Editing a minibinder against sporulation initiation phosphotransferase F

The target was sporulation initiation phosphotransferase F from Burkholderiaceae, or possibly one domain of it.

Target sequence: MTKRVLIADDDDDALSCLANLLTGLGHQVAQASSGVQALDVARQFAPEVVILDLGMSPMDGLSAARALRALPEGPAMLLVALTGWGQPQHHAMTQEAGFDIHLVKPVSIDQLGFILSMTQP

The starting binder, 81 residues long: MSLKELKFKVRRAIIVARFLFREASKNGKISPEELEKQIKKLEKLLEKLNKSFEKEDVEDIKKEVKKIFRKVEKYIKKKKR

Predicted structure:
């Protein structure tokens, strides 16, 4: 089933690549280059899943997640963190910020496809 | 907490549990048969959740999801190969 997916990354090439892969899986994809832009896009796009690359700025990404969760639509969003961090203390930080899933890069399209394959409400 | 907010939280928990079972299976910590069993259970719970209009029914589903979470956490913490 098609999902509305918002992806955020300050690396334009990475952002375009991931958007193309998710679109190829049949999803509607919106892109943002910062945590602030992700909030702006989320209010208009109403994403079901938000994927934030914390490599762009870990503190900006954590703050964005808290702000997204605080939106009226926030409880319905699945928040996914992409990080280069595999340390347990970093997982606690993403959980505290409201992320549901923490993926350590490199992330496979199979992982993302499986996450997105769950039936809608 | 409102019924709608509770349903959203339980829905997200189901999705996360489903993903964790898949990852545990890929890492050899549960059998493919156990994975299939748990995935089917989680999918049925999501269907039941979508049809729930009473807070008490959602709380019952939440209890089932919590049991499933404890099971997958146990598998993940095992050092088996």
């Amino acid at each position: 089933m098609t999902k509305r997916v918002l992806i955020a990354d300050d690396d334009d090439d990475a952002l375009s690549c991931l958007a193309n892969l998710l679109t190829g899986l049949g999803h509607q994809v919106a892109q943002a280059s910062s945590g602030v832009q992700a909030l702006d896009v989320a209010r208009q796009f109403a994403p079901e899943v938000v994927i934030l690359d914390l490599g762009m700025s870990p503190m900006d990404g954590l703050s964005a997640a808290r702000a997204l969760r605080a939106l009226p639509e926030g409880p319905a969003m699945l928040l996914v963190a992409l990080t280069g961090w595999g340390q347990p203390q970093h997982h606690a930080m993403t959980q505290e910020a409201g992320f549901d899933i923490h993926l350590v890069k490199p992330v496979s399209i199979d992982q993302l496809g499986f996450i997105l394959s769950m039936t809608q409400p | 907490m409102s019924l709608k907010e509770l349903k959203f939280k339980v829905r997200r928990a189901i999705i996360v549990a489903r993903f964790l079972f898949r990852e545990a299976s890929k890492n050899g910590k549960i059998s493919p048969e156990e994975l299939e069993k748990q995935i089917k259970k989680l999918e049925k719970l999501l269907e039941k959740l979508n049809k729930s209009f009473e807070k008490e029914d959602v709380e019952d589903i939440k209890k089932e999801v919590k049991k499933i979470f404890r099971k997958v956490e146990k598998y993940i913490k095992k050092k088996k190969r």

The site ran from the target's Pro75 and Ala76, past Asp100 and the strand residues Leu78, Ile101 and Leu103, to a helix bearing Asp110, Phe114 and Met118. The binder met it mainly with its first helix. All structures and binding effects here were computed, so however plausible, they remain unmeasured predictions. Each variant was made from the best design so far, the parent, and compared with it.

1. Gln38→Asp came out level with the parent in the prediction. Neither side chain, on the binder's second helix, kept contact with the target. The binder's Arg18 lost its hold on the target's Phe114 and Ser117 at no apparent cost, and the parent stayed.

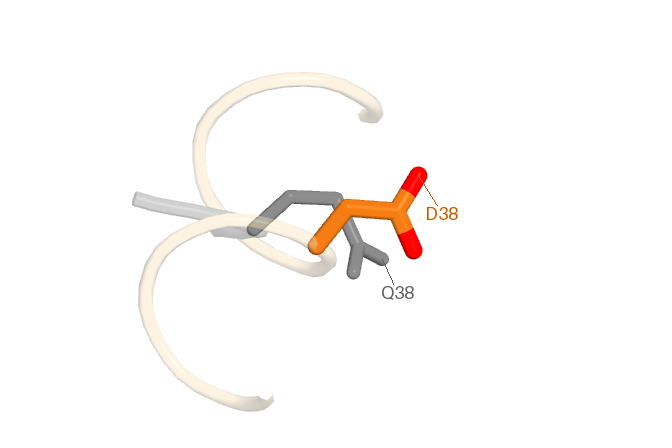
Gln38→Asp, with no target residue near enough to draw; close-ups show old side chains in gray, new ones in orange and target residues in blue. Only one of the repeated predictions is pictured each time, with dashes for its possible hydrogen bonds; some don't hold up in repeat predictions, and the text doesn't count them.

2. Arg12→Lys + Ile14→Leu + Phe19→Tyr fell far behind, with no reliable placement predicted. Arg12 had formed a salt bridge with the target's Asp100 and a hydrogen bond to its Pro75 backbone, while Phe19 lay against its Ile101, Leu103 and Ile115. Lysine may not bridge both partners, and a tyrosine hydroxyl may suit that greasy patch poorly, but neither edit was tested alone.

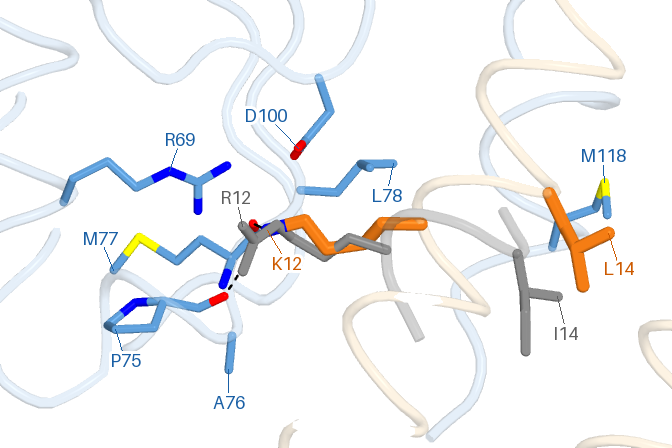
Arg12→Lys and Ile14→Leu, with the target's Arg69, Pro75, Asp100 and Met118.

3. Phe8→Met + Arg11→Tyr + Arg18→His also came out far behind, and the model could not settle on a complex. Phe8 had covered the target's Pro75 and Ala76, Arg18 had engaged its Phe114, Ser117 and Met118, and Arg11 had been peripheral. The blame could not be divided.

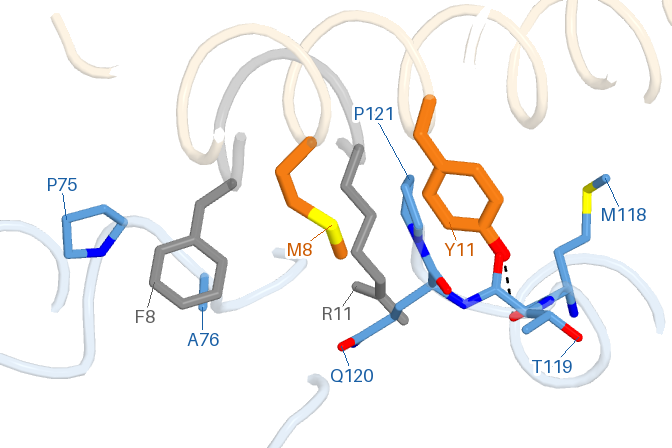
Arg11→Tyr and Phe8→Met, with the target's Pro75, Ala76 and Gln120.

4. With Phe8→Ala + Phe19→Gln + Leu46→Glu, the prediction dropped far behind and offered no dependable binding mode. Two aromatic rings went, along with the leucine beside the target's Met118. Stripping so much nonpolar surface probably left too little to bury.

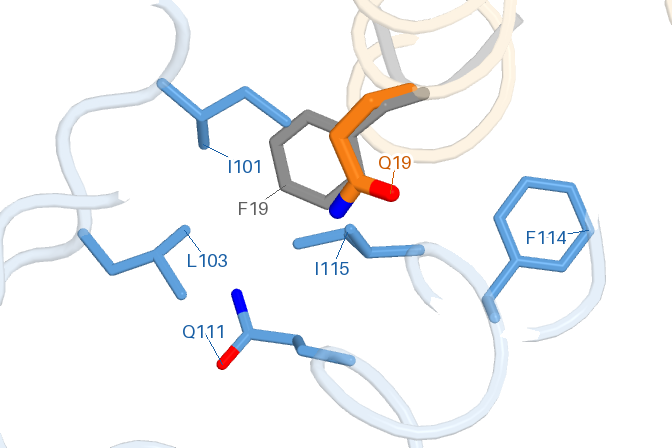
Phe19→Gln laid onto the parent's pose, with the target's Ile101, Leu103 and Ile115.

5. Arg18→Ala + Asp57→Thr came out behind in the prediction. Alanine still touched the target's Phe114 but gave up arginine's hydrogen bonds and its contact with the target's Met118, which the binder's Leu46 also left. Position 57, on the third helix, lay outside the interface, so thinner packing around position 18 seemed the likelier cause.

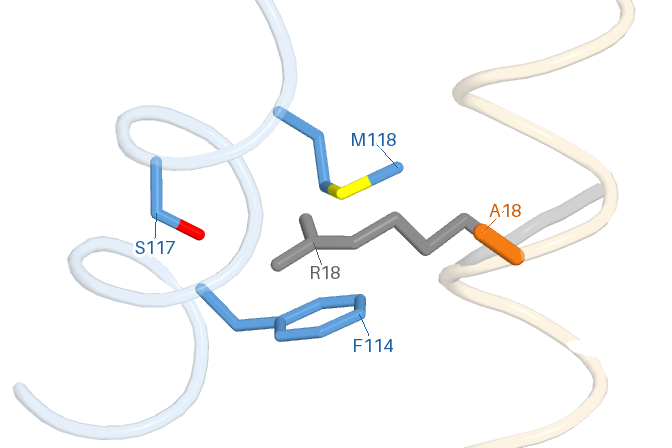
Arg18→Ala, with the target's Phe114, Ser117 and Met118.

6. Ile14→Glu landed far behind in the prediction. Isoleucine had only grazed the target's Met118, and glutamate made no lasting contact. The binder's Arg18 lost its hydrogen bonds, but that had been harmless in variant 1. Perhaps a charge was unwelcome so close to methionine, or isoleucine supported the binder's fold.

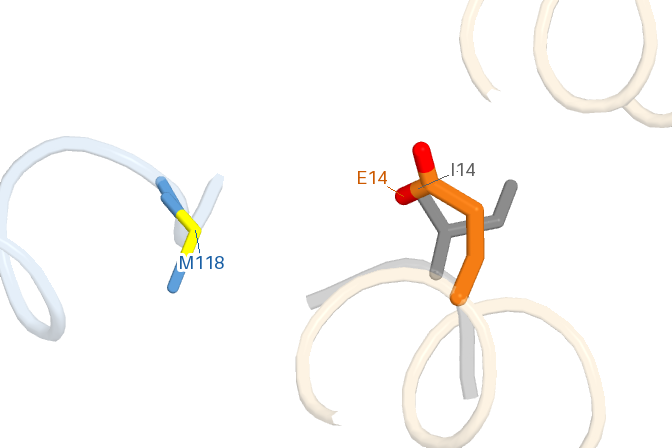
Ile14→Glu, with the target's Met118.

7. Glu5→Ile + Phe8→Leu trailed the parent in the prediction. Both positions kept their partners, the target's Pro75 and, for position 8, Ala76 too. A flat ring may fit against proline better than leucine does, though the contacts did not show why the pair lost ground.

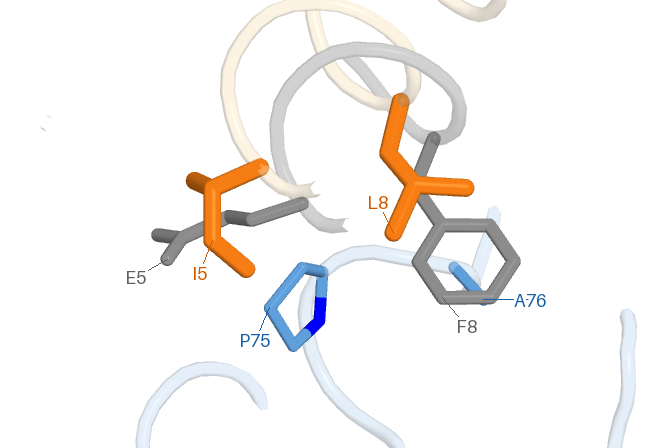
Phe8→Leu and Glu5→Ile, with the target's Pro75 and Ala76.

8. Lys9→Leu came out ahead in the prediction and became the parent. Neither residue held the target, and the binder's Glu5 even slipped off the target's Pro75. With no new contact to explain the gain, one possibility was that leucine steadied the first helix.

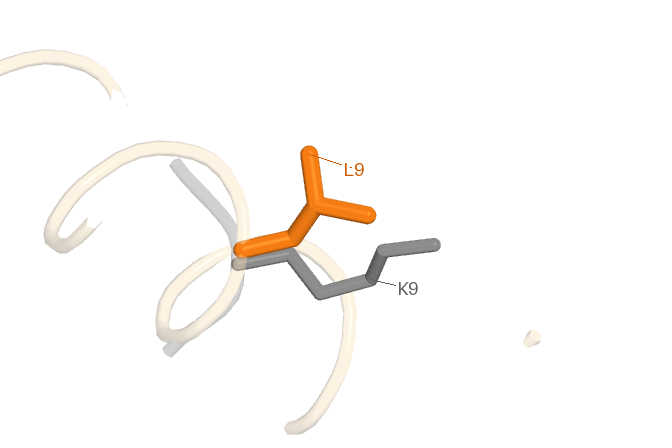
Lys9→Leu, with no target residue near enough to draw.

9. Arg18→Lys put the variant far behind in the prediction. Lysine kept the charge but merely brushed the target's Phe114 and Met118, and lacked arginine's hydrogen bonds. The binder's Lys26 also lost its salt bridge to the target's Asp110, and Leu46 its contact with the target's Met118. Positive charge alone was apparently not enough here.

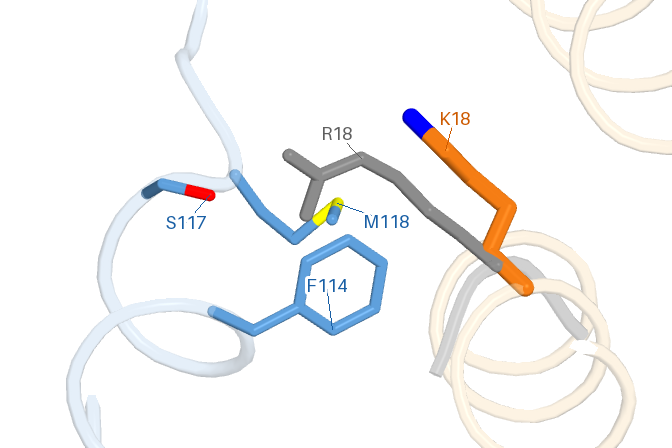
Arg18→Lys, with the target's Phe114, Ser117 and Met118.

10. Glu5→Asn + Phe8→His moved ahead in the prediction, and both edits were carried forward. Asparagine restored contact with the target's Pro75, while histidine kept a ring against that proline and its neighbour Ala76. Compact polar residues may suit this edge of the site, although neither edit could claim the credit alone.

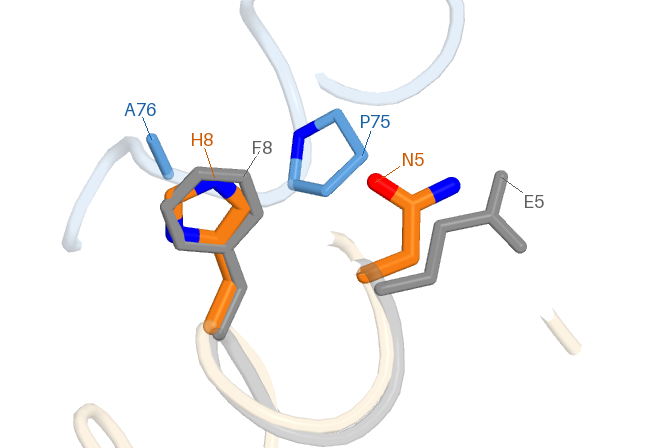
Phe8→His and Glu5→Asn, with the target's Pro75 and Ala76.

11. Asn50→Ala came out far behind in the prediction. On the second helix, asparagine had just skimmed the target's Gln120, and alanine had no steady partner. The binder's Arg18 again let go of the target's Phe114 and Ser117, but the contacts hardly accounted for so large a drop.

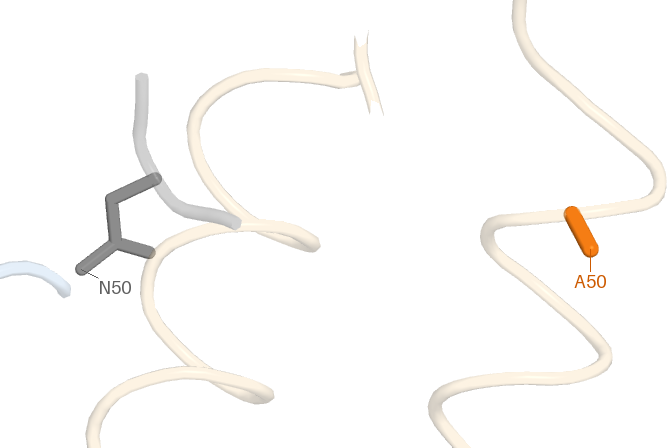
Asn50→Ala, with the old binder laid onto the new pose and no target residue near enough to draw.

12. For His8→Tyr + Glu43→Val, the prediction was behind the parent. Tyrosine met the same target residues as histidine, Pro75 and Ala76, while valine lost glutamate's faint touch on the target's Met118. The binder's Phe19 gained contacts and Arg18 lost some, leaving the cause unclear.

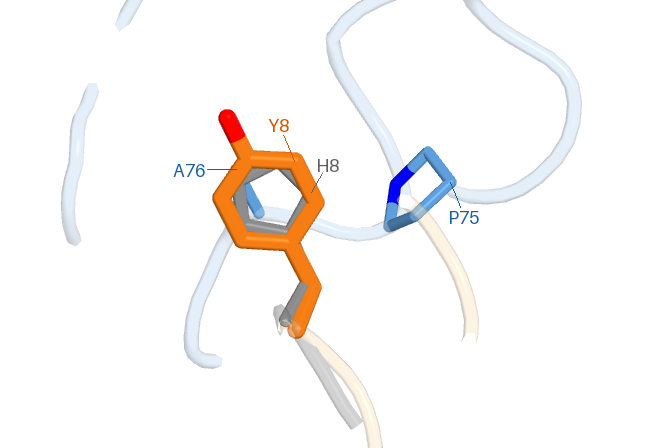
His8→Tyr, with the target's Pro75 and Ala76.

13. Arg11→Thr + Arg12→Asn + Arg18→Val finished far behind in the prediction, and the binder sat differently. Position 12 left the target's Asp100 and Pro75 for its Leu103 and the backbone of its Val104 and Pro106. Positions 11 and 18 lost touch altogether. The arginines together had probably helped hold the helix in register.

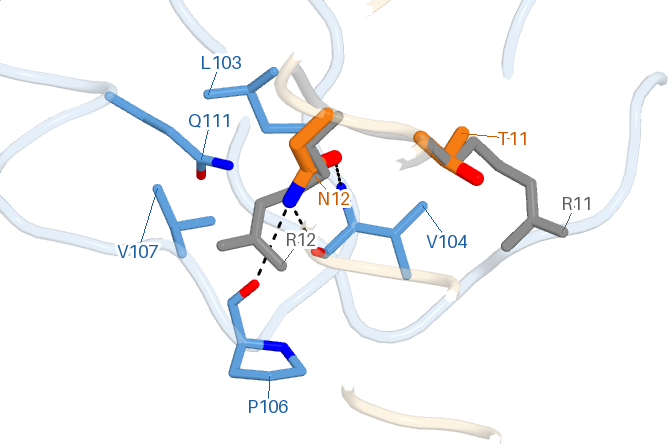
Arg12→Asn and Arg11→Thr, with the old binder laid onto the new pose near the target's Leu103, Val104 and Pro106.

14. His8→Trp + Arg18→Met was predicted far behind. Tryptophan stayed on the target's Pro75 and Ala76, and methionine on its Phe114 and Met118, but arginine's hydrogen bonds vanished and the binder's Leu46 lost contact. Either that loss or the bulkier ring could have been responsible.

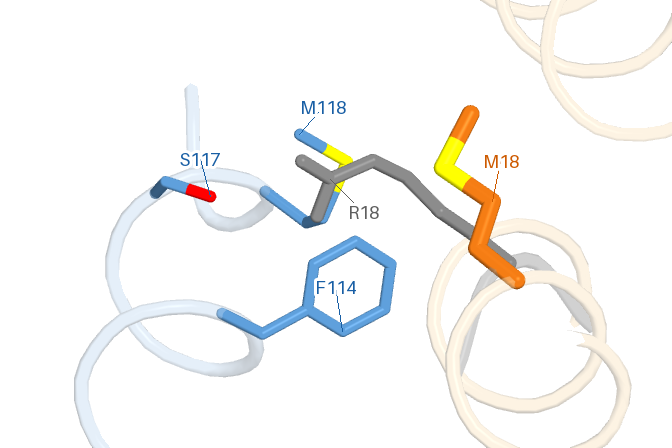
Arg18→Met, with the target's Phe114, Ser117 and Met118.

15. Ile15→Leu + Val16→Asp + Glu43→Phe slid far behind, without a trustworthy predicted complex. Ile15 had nestled against the target's Leu78 and Met118, and Val16 against its Asp100 and Ile101. Placing aspartate beside another aspartate plausibly caused repulsion, though the other edits may have contributed.

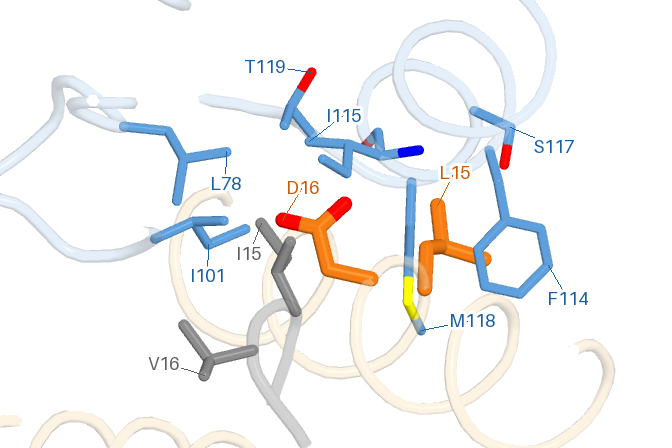
Ile15→Leu and Val16→Asp laid onto the parent's pose, with the target's Leu78, Ile101 and Met118.

16. Arg11→Glu + Glu23→Asp likewise came out far behind, its predicted placement uncertain. Glu23 had hydrogen-bonded to the target's Gln111, which the shorter aspartate might not reach. The other edit reversed a charge near the end of the target chain, and either could have mattered.

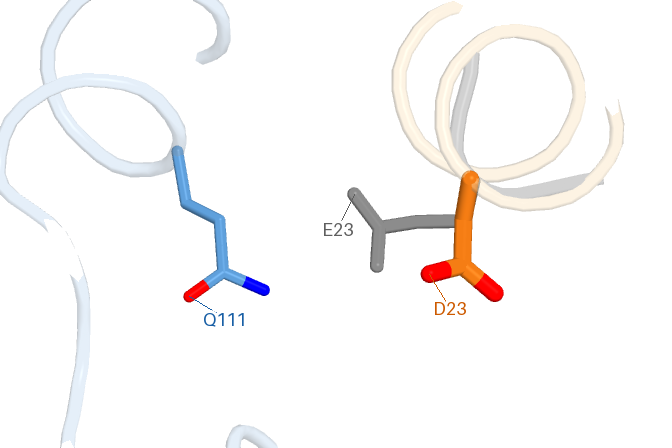
Glu23→Asp laid onto the parent's pose, with the target's Gln111.

17. Arg18→Ala + Arg22→Phe + Leu46→Lys came out ahead in the prediction and gave the new parent. Phe22 traded a salt bridge with the target's Asp110 for packing against that residue, Gln111 and Phe114. Ala18 touched the target's Phe114 and Met118, and Lys46 hydrogen-bonded to the backbone of its Met118 and Gln120. The binder's Ile39 also reached the target's Phe114. Since Ala18 had been part of a setback in variant 5, it probably relied on this new company, with added packing and hydrogen bonds making up for arginine's.

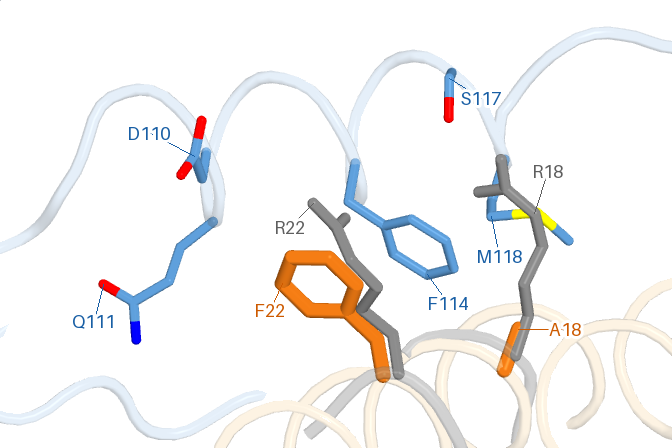
Arg18→Ala and Arg22→Phe, with the target's Asp110, Gln111, Phe114 and Met118.

18. Lys37→Arg + Leu49→Val + Ser52→Ala ended far behind in the prediction. None of these positions held the target, yet the binder's Lys46 lost its hydrogen bond to the target's Met118 backbone. Changes in and just beyond the second helix may have shifted it, though the contacts explained little.

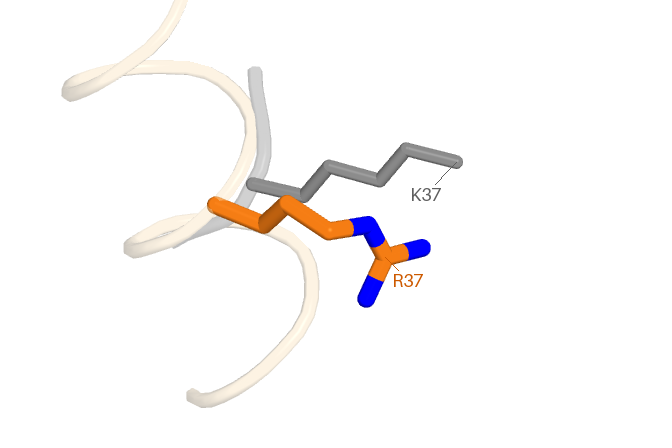
Lys37→Arg, with no target residue near enough to draw.

19. Ala17→Val + Ser25→Leu drew level in the prediction, so the parent stayed. Neither first-helix position engaged the target before or after. The binder's Arg11 lost a hydrogen bond to the target's Thr119 backbone but also moved away from the like charge of its Lys3, perhaps an even trade.

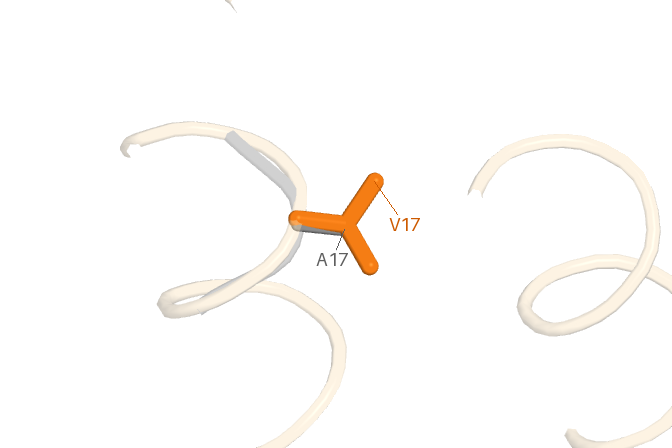
Ala17→Val, with no target residue near enough to draw.

The best design was variant 17, carrying Glu5→Asn + Phe8→His + Lys9→Leu + Arg18→Ala + Arg22→Phe + Leu46→Lys. It came out far ahead of the start in the prediction, with a confidently modelled interface.

Final sequence: MSLKNLKHLVRRAIIVAAFLFFEASKNGKISPEELEKQIKKLEKLKEKLNKSFEKEDVEDIKKEVKKIFRKVEKYIKKKKR

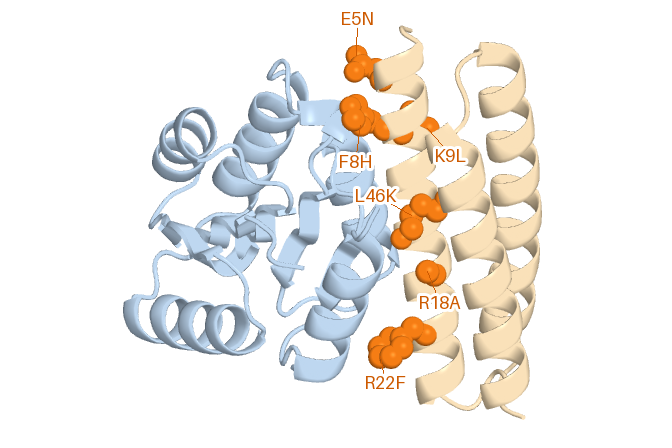
The final complex, with the target in pale blue, the binder in pale orange and side chains that differ from the start as orange spheres.

For this target, the predictions favored a nonpolar centre, with binder Ile15, Val16 and Phe19 over the target's Leu78, Ile101, Leu103 and Ile115. Around it they favored long polar side chains: binder Arg12 reaching the target's Asp100 and Pro75 backbone, and Glu23 reaching its Gln111. Binder Asn5 and His8 suited the edge at the target's Pro75. Along the target's Phe114 and Met118, the preferred arrangement was binder Ala18, Phe22 and Lys46 together, supplying close packing and backbone hydrogen bonds. Away from the interface, leucine was preferred to lysine at binder position 9.

On single-edit evidence, the predictions argued against glutamate at binder position 14, lysine at 18 and alanine at 50. Less certainly, because those edits came in groups, they argued against polar replacements in the nonpolar centre, shorter side chains at 12 and 23, and rings larger than histidine at 8.